The target was a YdhG-like domain-containing protein from Propionibacteriaceae.

Target sequence: MAENKPQTVDEYVESVPAASREHFDELRRLARESLPAATEVLGYGILGYQVPGRKGRAYISGWRDHVAIYPIPGDDELAAELAPFQRGKGTLWFTLTEPLPAELIRRTLRALLG

Starting antibody Fv, numbered sequentially along each chain: VH: QVQLQESGPGLVKPSETLSLTCTVSGFVFILASNHWVRQAPGKGLEWLGVIDIIGKTSYNTPFTSRLTISVDTSKNQFSLKLSSVTAADTAVYYCAREDEEGDTHWGQGTLVTVSS VL: EIVLTQSPDFQSVTPKEKVTITCRASQSVYQNLHWYQQKPDQSPKLLIKHATTLASGIPSRFSGSGSGTDFTLTINSLEAEDAATYYCQQDFSSVWTFGQGTKLEIK

Co-folded model of the target and the binder:
Amino acid sequence: MAENKPQTVDEYVESVPAASREHFDELRRLARESLPAATEVLGYGILGYQVPGRKGRAYISGWRDHVAIYPIPGDDELAAELAPFQRGKGTLWFTLTEPLPAELIRRTLRALLG
Amino acid sequence: QVQLQESGPGLVKPSETLSLTCTVSGFVFILASNHWVRQAPGKGLEWLGVIDIIGKTSYNTPFTSRLTISVDTSKNQFSLKLSSVTAADTAVYYCAREDEEGDTHWGQGTLVTVSS
Amino acid sequence: EIVLTQSPDFQSVTPKEKVTITCRASQSVYQNLHWYQQKPDQSPKLLIKHATTLASGIPSRFSGSGSGTDFTLTINSLEAEDAATYYCQQDFSSVWTFGQGTKLEIK
């Protein structure tokens, strides 16, 4: 368990557990591709995406047994498709034992910030 | 080893505002949601509300007009204010923190009695 | 609004028996169903998270099953310290909902 919060995006990315490295890197790639106007920022100790001049943020994270996206988009149809991945009220949870649903994730990220 | 502790007055007069604080200690960082739950004597658990990592609150329907949950990140505290209390608000109040792995950490609870 | 209904409300049981407690959700919560144990004068303790995953430090005699709307908590070979009230809880909606509770007593 880390004693100190990462201070930079690079520190966070380096701290992602080895078990989720592949999934996290794929998720980051999807975020960069889906959100070309966004900058990577550190928020809540994890990787965030923000478009200058816009209010919203999207976050991605890597853990020992999953990767995640926050928050759930407000679009009702998309939220219904995302329901199987929902953990709690605001977390989209993706197991490391299955491929990421890339197109659904692209749609999600664009809905959050696109 | 996250630890939570509720604090605040144990006795509140009817029509006044019940005010409680939960102090969180332990980990440097966990992405988490911060909840309040209460339990009237001899009754089941009743969820009051939550404040998430981005400061968004959600309240149980009966409390939407009376409940405010807030956070002070500089003190690692989150707070409950319940206005216009009656004897029906007498309960043990728990704070709870839900981490990213789905584990919950609870305070020991504090009894708040609403009485003249 | 998601309502959780537990069954039974109360059960008096003998040590070493197998105990099952059910929880029915009014609509699908997928795997977002959790089980808590609460002993007298104590805060709730998480037993099972996400329907089937044992929480940290919980004895293996506890297990959970189900998904969608129908869930079961099982205690294999009940021990005296398992006398408590058990709650199911969902967090799929924007709010937490608890079941009404199931009280287990030891005969």

All structures and binding outcomes described here were predicted by a computer model of the interface, and none was measured.

The first variant combined heavy Leu31→Ile, heavy Glu100→Val and light Asn32→Ser, and was expected to be a weaker binder than the starting design, which remained the baseline. Heavy Leu31 had rested on target Tyr44, heavy Glu100 had hydrogen-bonded to target His66 and Tyr70, and light Asn32 had bonded to the target backbone at Gln86 and Gly88. The variant could not be placed reliably on the target. Lost hydrogen bonds were a plausible cause, but no single substitution could be blamed.

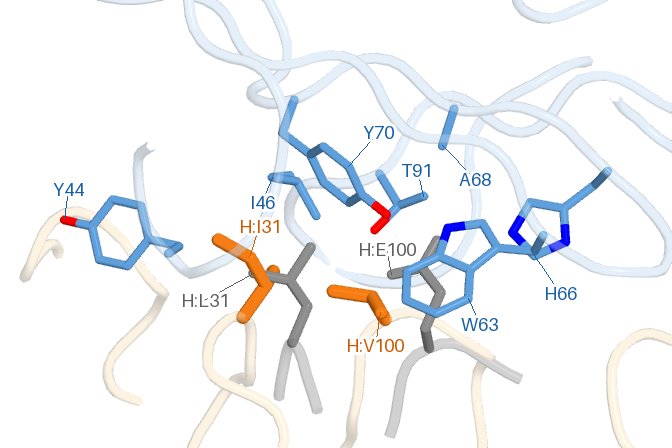
Heavy Glu100→Val and Leu31→Ile near target Tyr44, Trp63, His66 and Tyr70, with old side chains in gray, new ones in orange and target residues in blue. Here and below, any dashes link polar atoms that lie close in one sampled model; the text counts only contacts that most of the models share.

Heavy Ile54→Val, in CDR-H2, was expected to hurt binding. The isoleucine had lain against target Tyr44 and Tyr59, whereas valine gave no dependable model of the complex. Valine is one carbon smaller, so it may have lacked the reach to cover these rings.

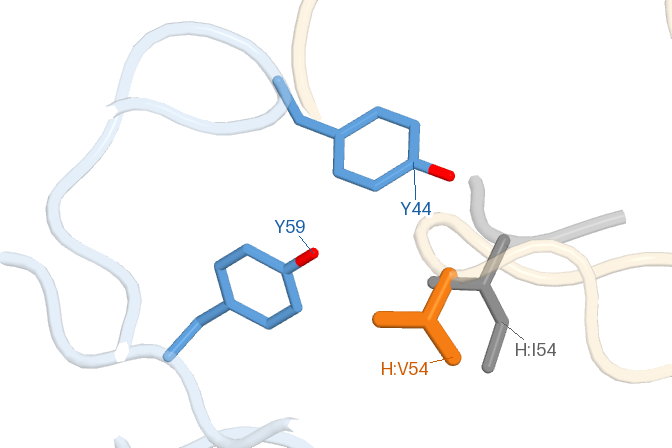
Heavy Ile54→Val beside target Tyr44 and Tyr59.

Together, heavy Phe27→Tyr, heavy Leu31→Phe and light Asn32→Pro were expected to weaken binding. In the baseline, heavy Phe27 touched target Met1 and heavy Leu31 touched target Tyr44; the variant's contacts were uncertain. Proline cannot donate the hydrogen bonds that light Asn32 offered the target backbone, which may have mattered, though the heavy substitutions could also have contributed.

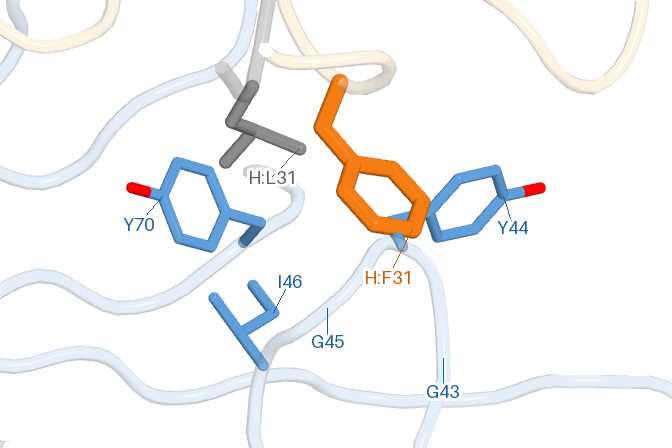
Heavy Leu31→Phe, overlaid on the baseline's pose, near target Tyr44, Gly45, Ile46 and Tyr70.

A variant with heavy Val28→Thr, Phe29→Tyr and Ile54→Leu was expected to bind about as well as the baseline, and was not kept. Heavy position 28 lost its contacts with target Glu3 and Lys5, and position 29 came away from target Tyr44, Gly45 and Ile46. Heavy Leu54 held on to target Tyr44 but not Tyr59. Those CDR-H1 contacts may have been worth little, unless opposing effects cancelled.

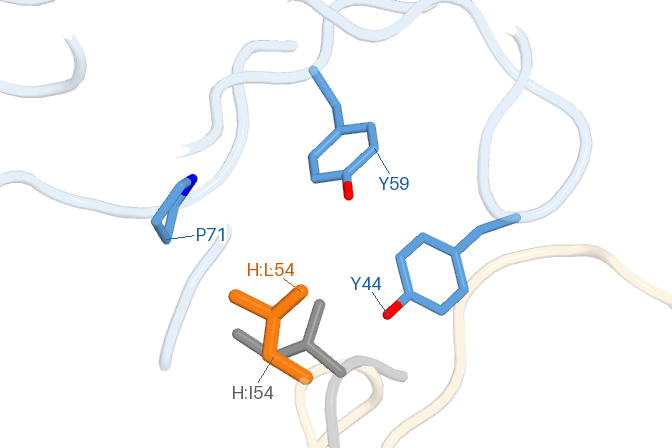
Heavy Ile54→Leu with target Tyr44, Tyr59 and Pro71.

In CDR-L3, light Ser93→Glu was expected to give a weaker binder. The serine had no consistent contact with the target, and the variant's placement was too uncertain to interpret, so the contacts did not explain the result.

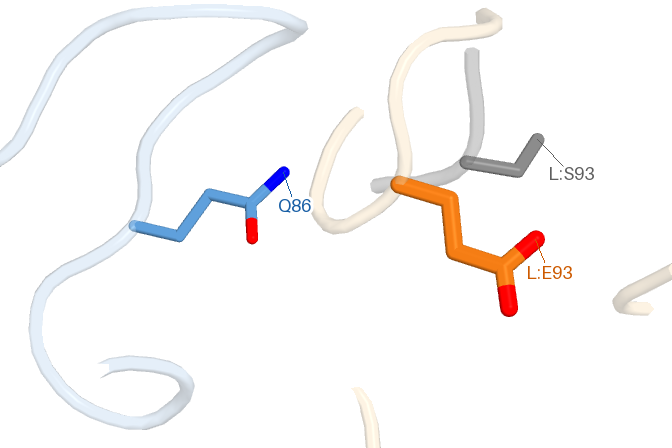
Light Ser93→Glu near target Gln86.

Light Phe92→Ser was expected to hurt. The phenylalanine had sat against target Ala83 and Gln86 while its backbone hydrogen-bonded to Gln86. With serine, no trustworthy arrangement of the complex emerged. Since serine retains the same backbone groups, the missing ring seemed the likelier cause.

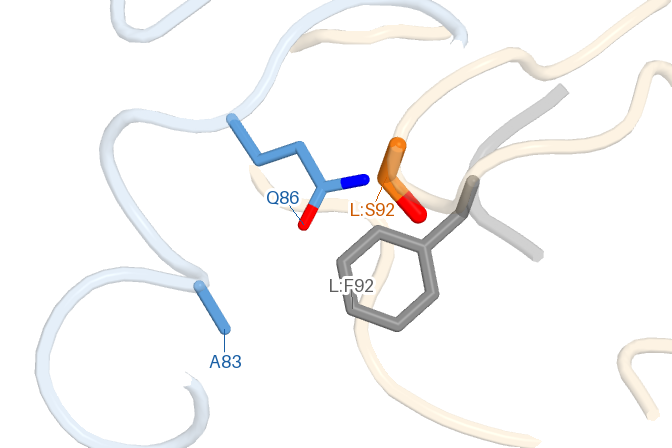
Light Phe92→Ser beside target Ala83 and Gln86.

With light Ser93→Thr, the design was expected to be a weaker binder. There was no stable target contact to lose, and the variant could not be positioned with confidence. Glutamate and threonine had both fared worse than serine, perhaps because the loop needed a small residue here, but the contacts offered no evidence for this.

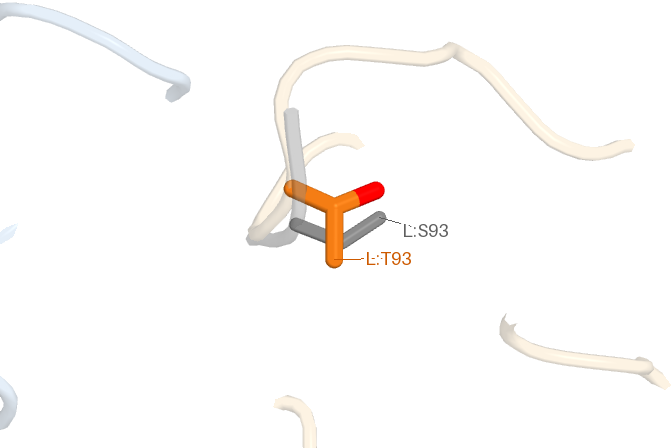
Light Ser93→Thr, with no target residue close enough to be drawn.

Light Trp96→Asp, also in CDR-L3, was expected to make a much stronger binder. Tryptophan had made no lasting contact with the target, whereas aspartate formed a salt bridge with target Lys89. Light Asp91 also gained a backbone-to-backbone hydrogen bond with that lysine, while heavy Val50 lost touch with it. A lysine enclosed in an interface gives up favorable contact with water, and supplying an opposite charge probably offset that cost. This variant became the baseline.

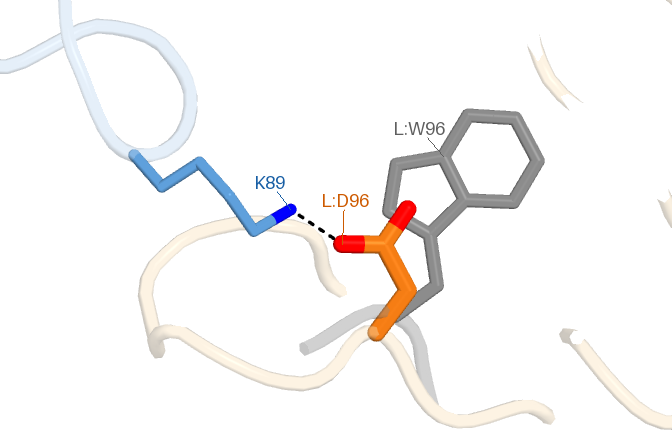
Light Trp96→Asp with target Lys89.

Heavy Glu100→Leu, in CDR-H3, was expected to hurt relative to the new baseline. There the glutamate leaned on target Trp63, and leucine did the same. Elsewhere, however, heavy Leu31 parted from target Trp63 and light Asp91 from target Gly88. The more hydrophobic side chain found no new partner and may have disturbed the surrounding fit.

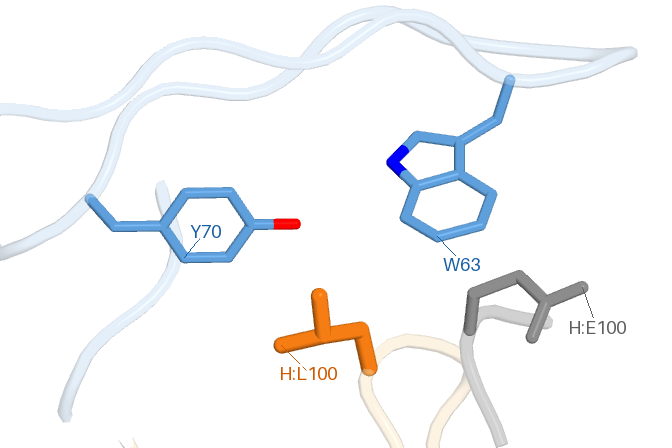
Heavy Glu100→Leu near target Trp63 and Tyr70.

The variant carrying light Tyr30→Arg was expected to be a much weaker binder. This CDR-L1 tyrosine had covered Ala83 and Pro84 on a target helix, and arginine left the binding geometry unresolved. Those small nonpolar side chains probably suited a flat ring better than a flexible, charged chain.

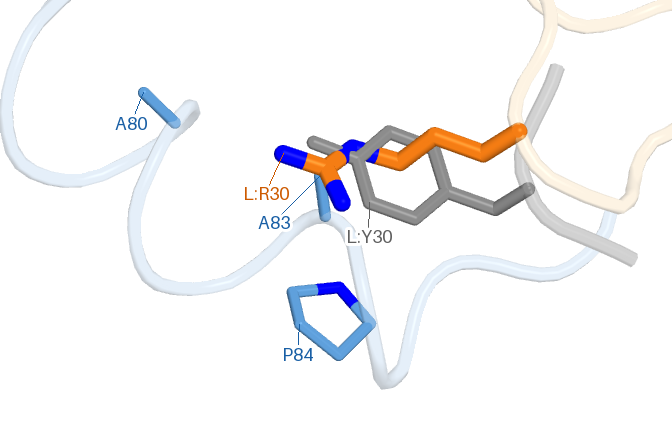
Light Tyr30→Arg beside target Ala80, Ala83 and Pro84.

Light Ser94→Asn was expected to make little difference, and was not carried forward. Serine and asparagine each only grazed target Lys89, consistent with a peripheral position that tolerated either polar residue.

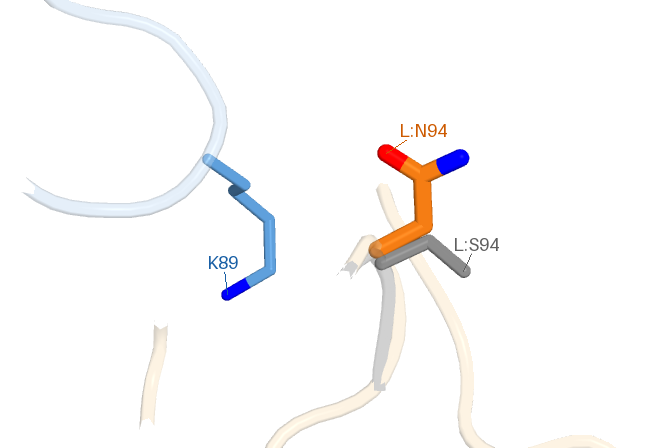
Light Ser94→Asn near target Lys89.

Combining heavy Ile30→Glu, light Asn32→Tyr and light Phe92→Arg was expected to hurt badly. The substitutions replaced the isoleucine touching target Lys5, the amide bonded to the backbone of target Gln86 and Gly88, and the ring lying on target Ala83 and Gln86. No reliable structure showed what the new residues did. The result fitted the earlier cost of replacing light Phe92, but the loss could not be divided among the substitutions.

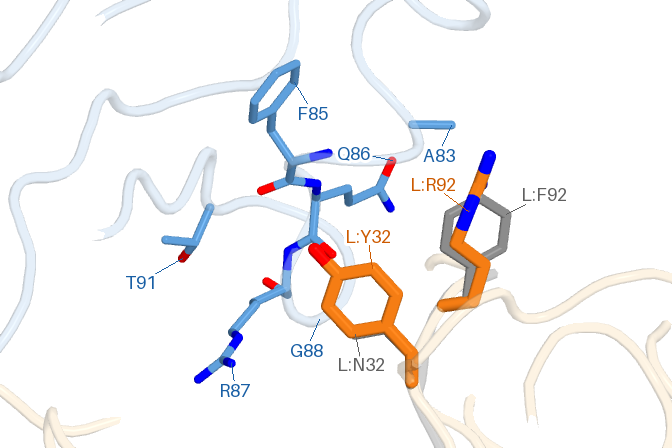
Light Phe92→Arg and Asn32→Tyr, overlaid on the baseline's pose, near target Ala83, Gln86, Arg87 and Gly88.

Heavy Ile53→Phe, in CDR-H2, was expected to help. Isoleucine had touched only target Tyr70, while phenylalanine reached Tyr44 as well, suggesting that the larger ring filled this aromatic patch better. Heavy Trp47 and Val50 came against target Lys89, and heavy Glu100 gained a hydrogen bond to target Trp63. In exchange, heavy Ile54 left target Tyr44, and light Asp91 lost its contacts with target Gly88 and Lys89. Heavy Phe53 joined light Asp96 in the baseline.

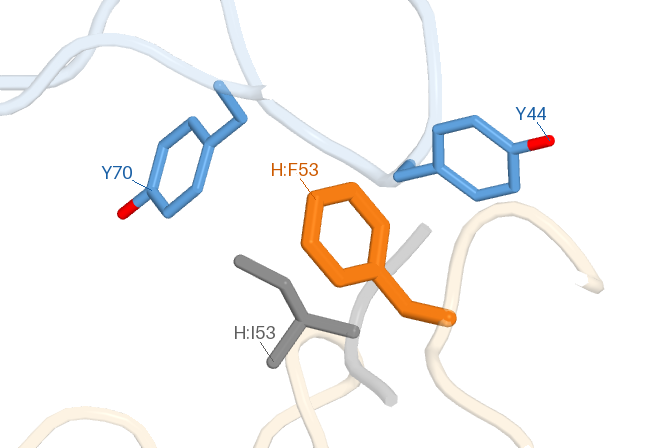
Heavy Ile53→Phe with target Tyr44 and Tyr70.

In CDR-L2, light His50→Glu was expected to produce a weaker binder. Histidine had lain alongside target Arg87; glutamate kept that contact and added a salt bridge, so the contacts alone did not account for the outcome. Possibly the new pair failed to repay the cost of taking a carboxylate out of water.

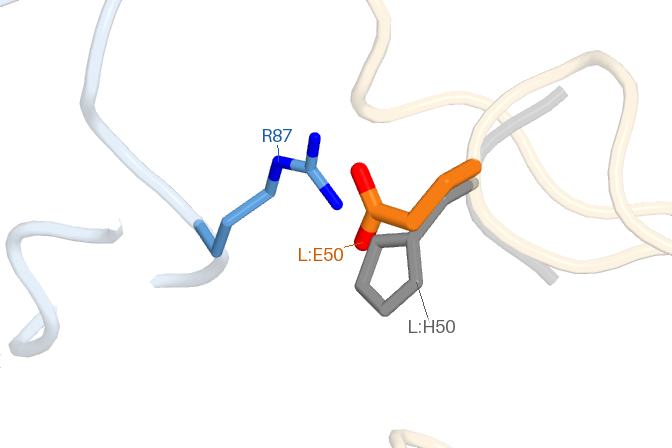
Light His50→Glu beside target Arg87.

Heavy Leu31→Val, Ser33→Glu and Ile54→Leu together were expected to give a stronger binder. Heavy Val31 kept leucine's contacts with target Ile46 and Trp63 and added Tyr70. Heavy Glu33 hydrogen-bonded to the backbone of target Lys89, where serine had lacked a regular partner. Heavy Leu54 retained target Tyr59 and Pro71 and regained Tyr44.

Nearby, heavy Phe53 reached target Ile46, heavy Glu101 formed a salt bridge with target Arg64, and light Gln31 met target Arg87. Heavy Ile30 left target Lys5, and heavy Glu100 lost its hydrogen bonds to target Trp63 and His66. A closer fit over the aromatic patch may have outweighed these losses, although no substitution could be credited alone. All three entered the baseline.

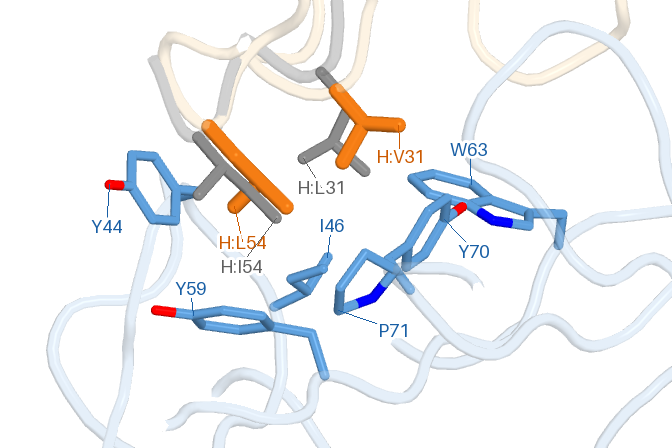
Heavy Leu31→Val and Ile54→Leu among target Tyr44, Ile46, Tyr59, Trp63, Tyr70 and Pro71.

The combination of heavy Phe29→Ala, Glu33→Asn and Glu101→Phe was expected to leave binding about the same. Heavy position 29 lost target Trp63, and position 33 lost its bond to target Lys89. Heavy Phe101 traded the salt bridge for a broad contact along target Trp63, Arg64, Asp65 and His66. Among other shifts, heavy Glu100 regained its bond to target His66, while heavy Val31 left target Tyr70. Gains and losses may have balanced, and the baseline stood.

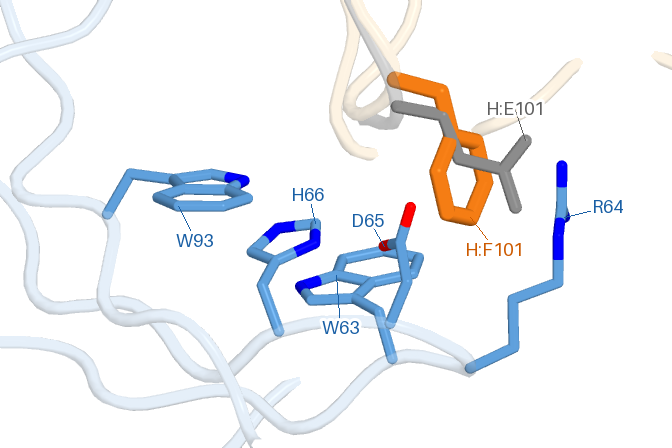
Heavy Glu101→Phe near target Trp63, Arg64, Asp65, His66 and Trp93.

A variant with heavy Phe29→Trp, heavy Leu54→Ile and light Phe92→Asp was expected to be a weaker binder. Heavy Trp29 met target Trp63 as phenylalanine had, but heavy Ile54 no longer reached target Tyr44. Light Asp92 lost the contacts with target Ala83 and Gln86, including the backbone hydrogen bond, and light Tyr30 and Gln31 slipped off target Pro84 and Arg87, respectively. New contacts from heavy Glu33 to target Gly88 and Lys89 apparently did not compensate. Removing the light Phe92 ring was a likely contributor, though it was not isolated here.

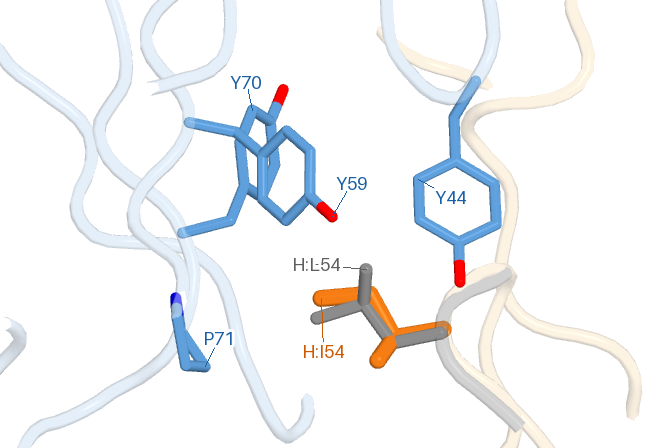
Heavy Leu54→Ile with target Tyr44, Tyr59, Tyr70 and Pro71.

The best design overall carried heavy Leu31→Val, Ser33→Glu, Ile53→Phe and Ile54→Leu, together with light Trp96→Asp. It was expected to be a much stronger binder than the start, and its interface was modelled with confidence.

Final sequence: VH: QVQLQESGPGLVKPSETLSLTCTVSGFVFIVAENHWVRQAPGKGLEWLGVIDFLGKTSYNTPFTSRLTISVDTSKNQFSLKLSSVTAADTAVYYCAREDEEGDTHWGQGTLVTVSS VL: EIVLTQSPDFQSVTPKEKVTITCRASQSVYQNLHWYQQKPDQSPKLLIKHATTLASGIPSRFSGSGSGTDFTLTINSLEAEDAATYYCQQDFSSVDTFGQGTKLEIK

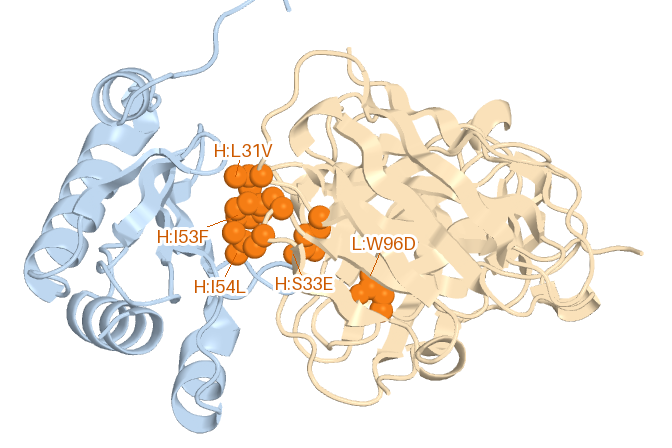
The whole final complex, with the target in pale blue, the binder in pale orange and side chains that differ from the start as orange spheres.

The predictions favored, most clearly, an acidic partner for target Lys89 at light position 96. Around that salt bridge, heavy Trp47, Val50 and Ser58 flanked the lysine, while heavy Glu33 and the backbone of light Ser93 hydrogen-bonded to it. Over the target's patch of Tyr44, Ile46, Tyr59, Trp63 and Tyr70, they favored well-fitted hydrophobic side chains: phenylalanine at heavy 53, with valine at heavy 31 and leucine at heavy 54, the latter two supported only as a set with heavy Glu33. Against target Ala83, Pro84 and Gln86, they favored keeping the aromatic rings of light Tyr30 and Phe92. The amide of light Asn32 also appeared worth keeping for its bonds to the target backbone, although it was only ever replaced in combinations.

The predictions disfavored charged or small polar replacements for those light-chain rings, valine at heavy 54, aliphatic residues in place of heavy Glu100, and glutamate or threonine in place of light Ser93. They also preferred histidine to glutamate at light 50, despite the salt bridge glutamate made with target Arg87, so the predicted value of a charge pair depended on where it sat.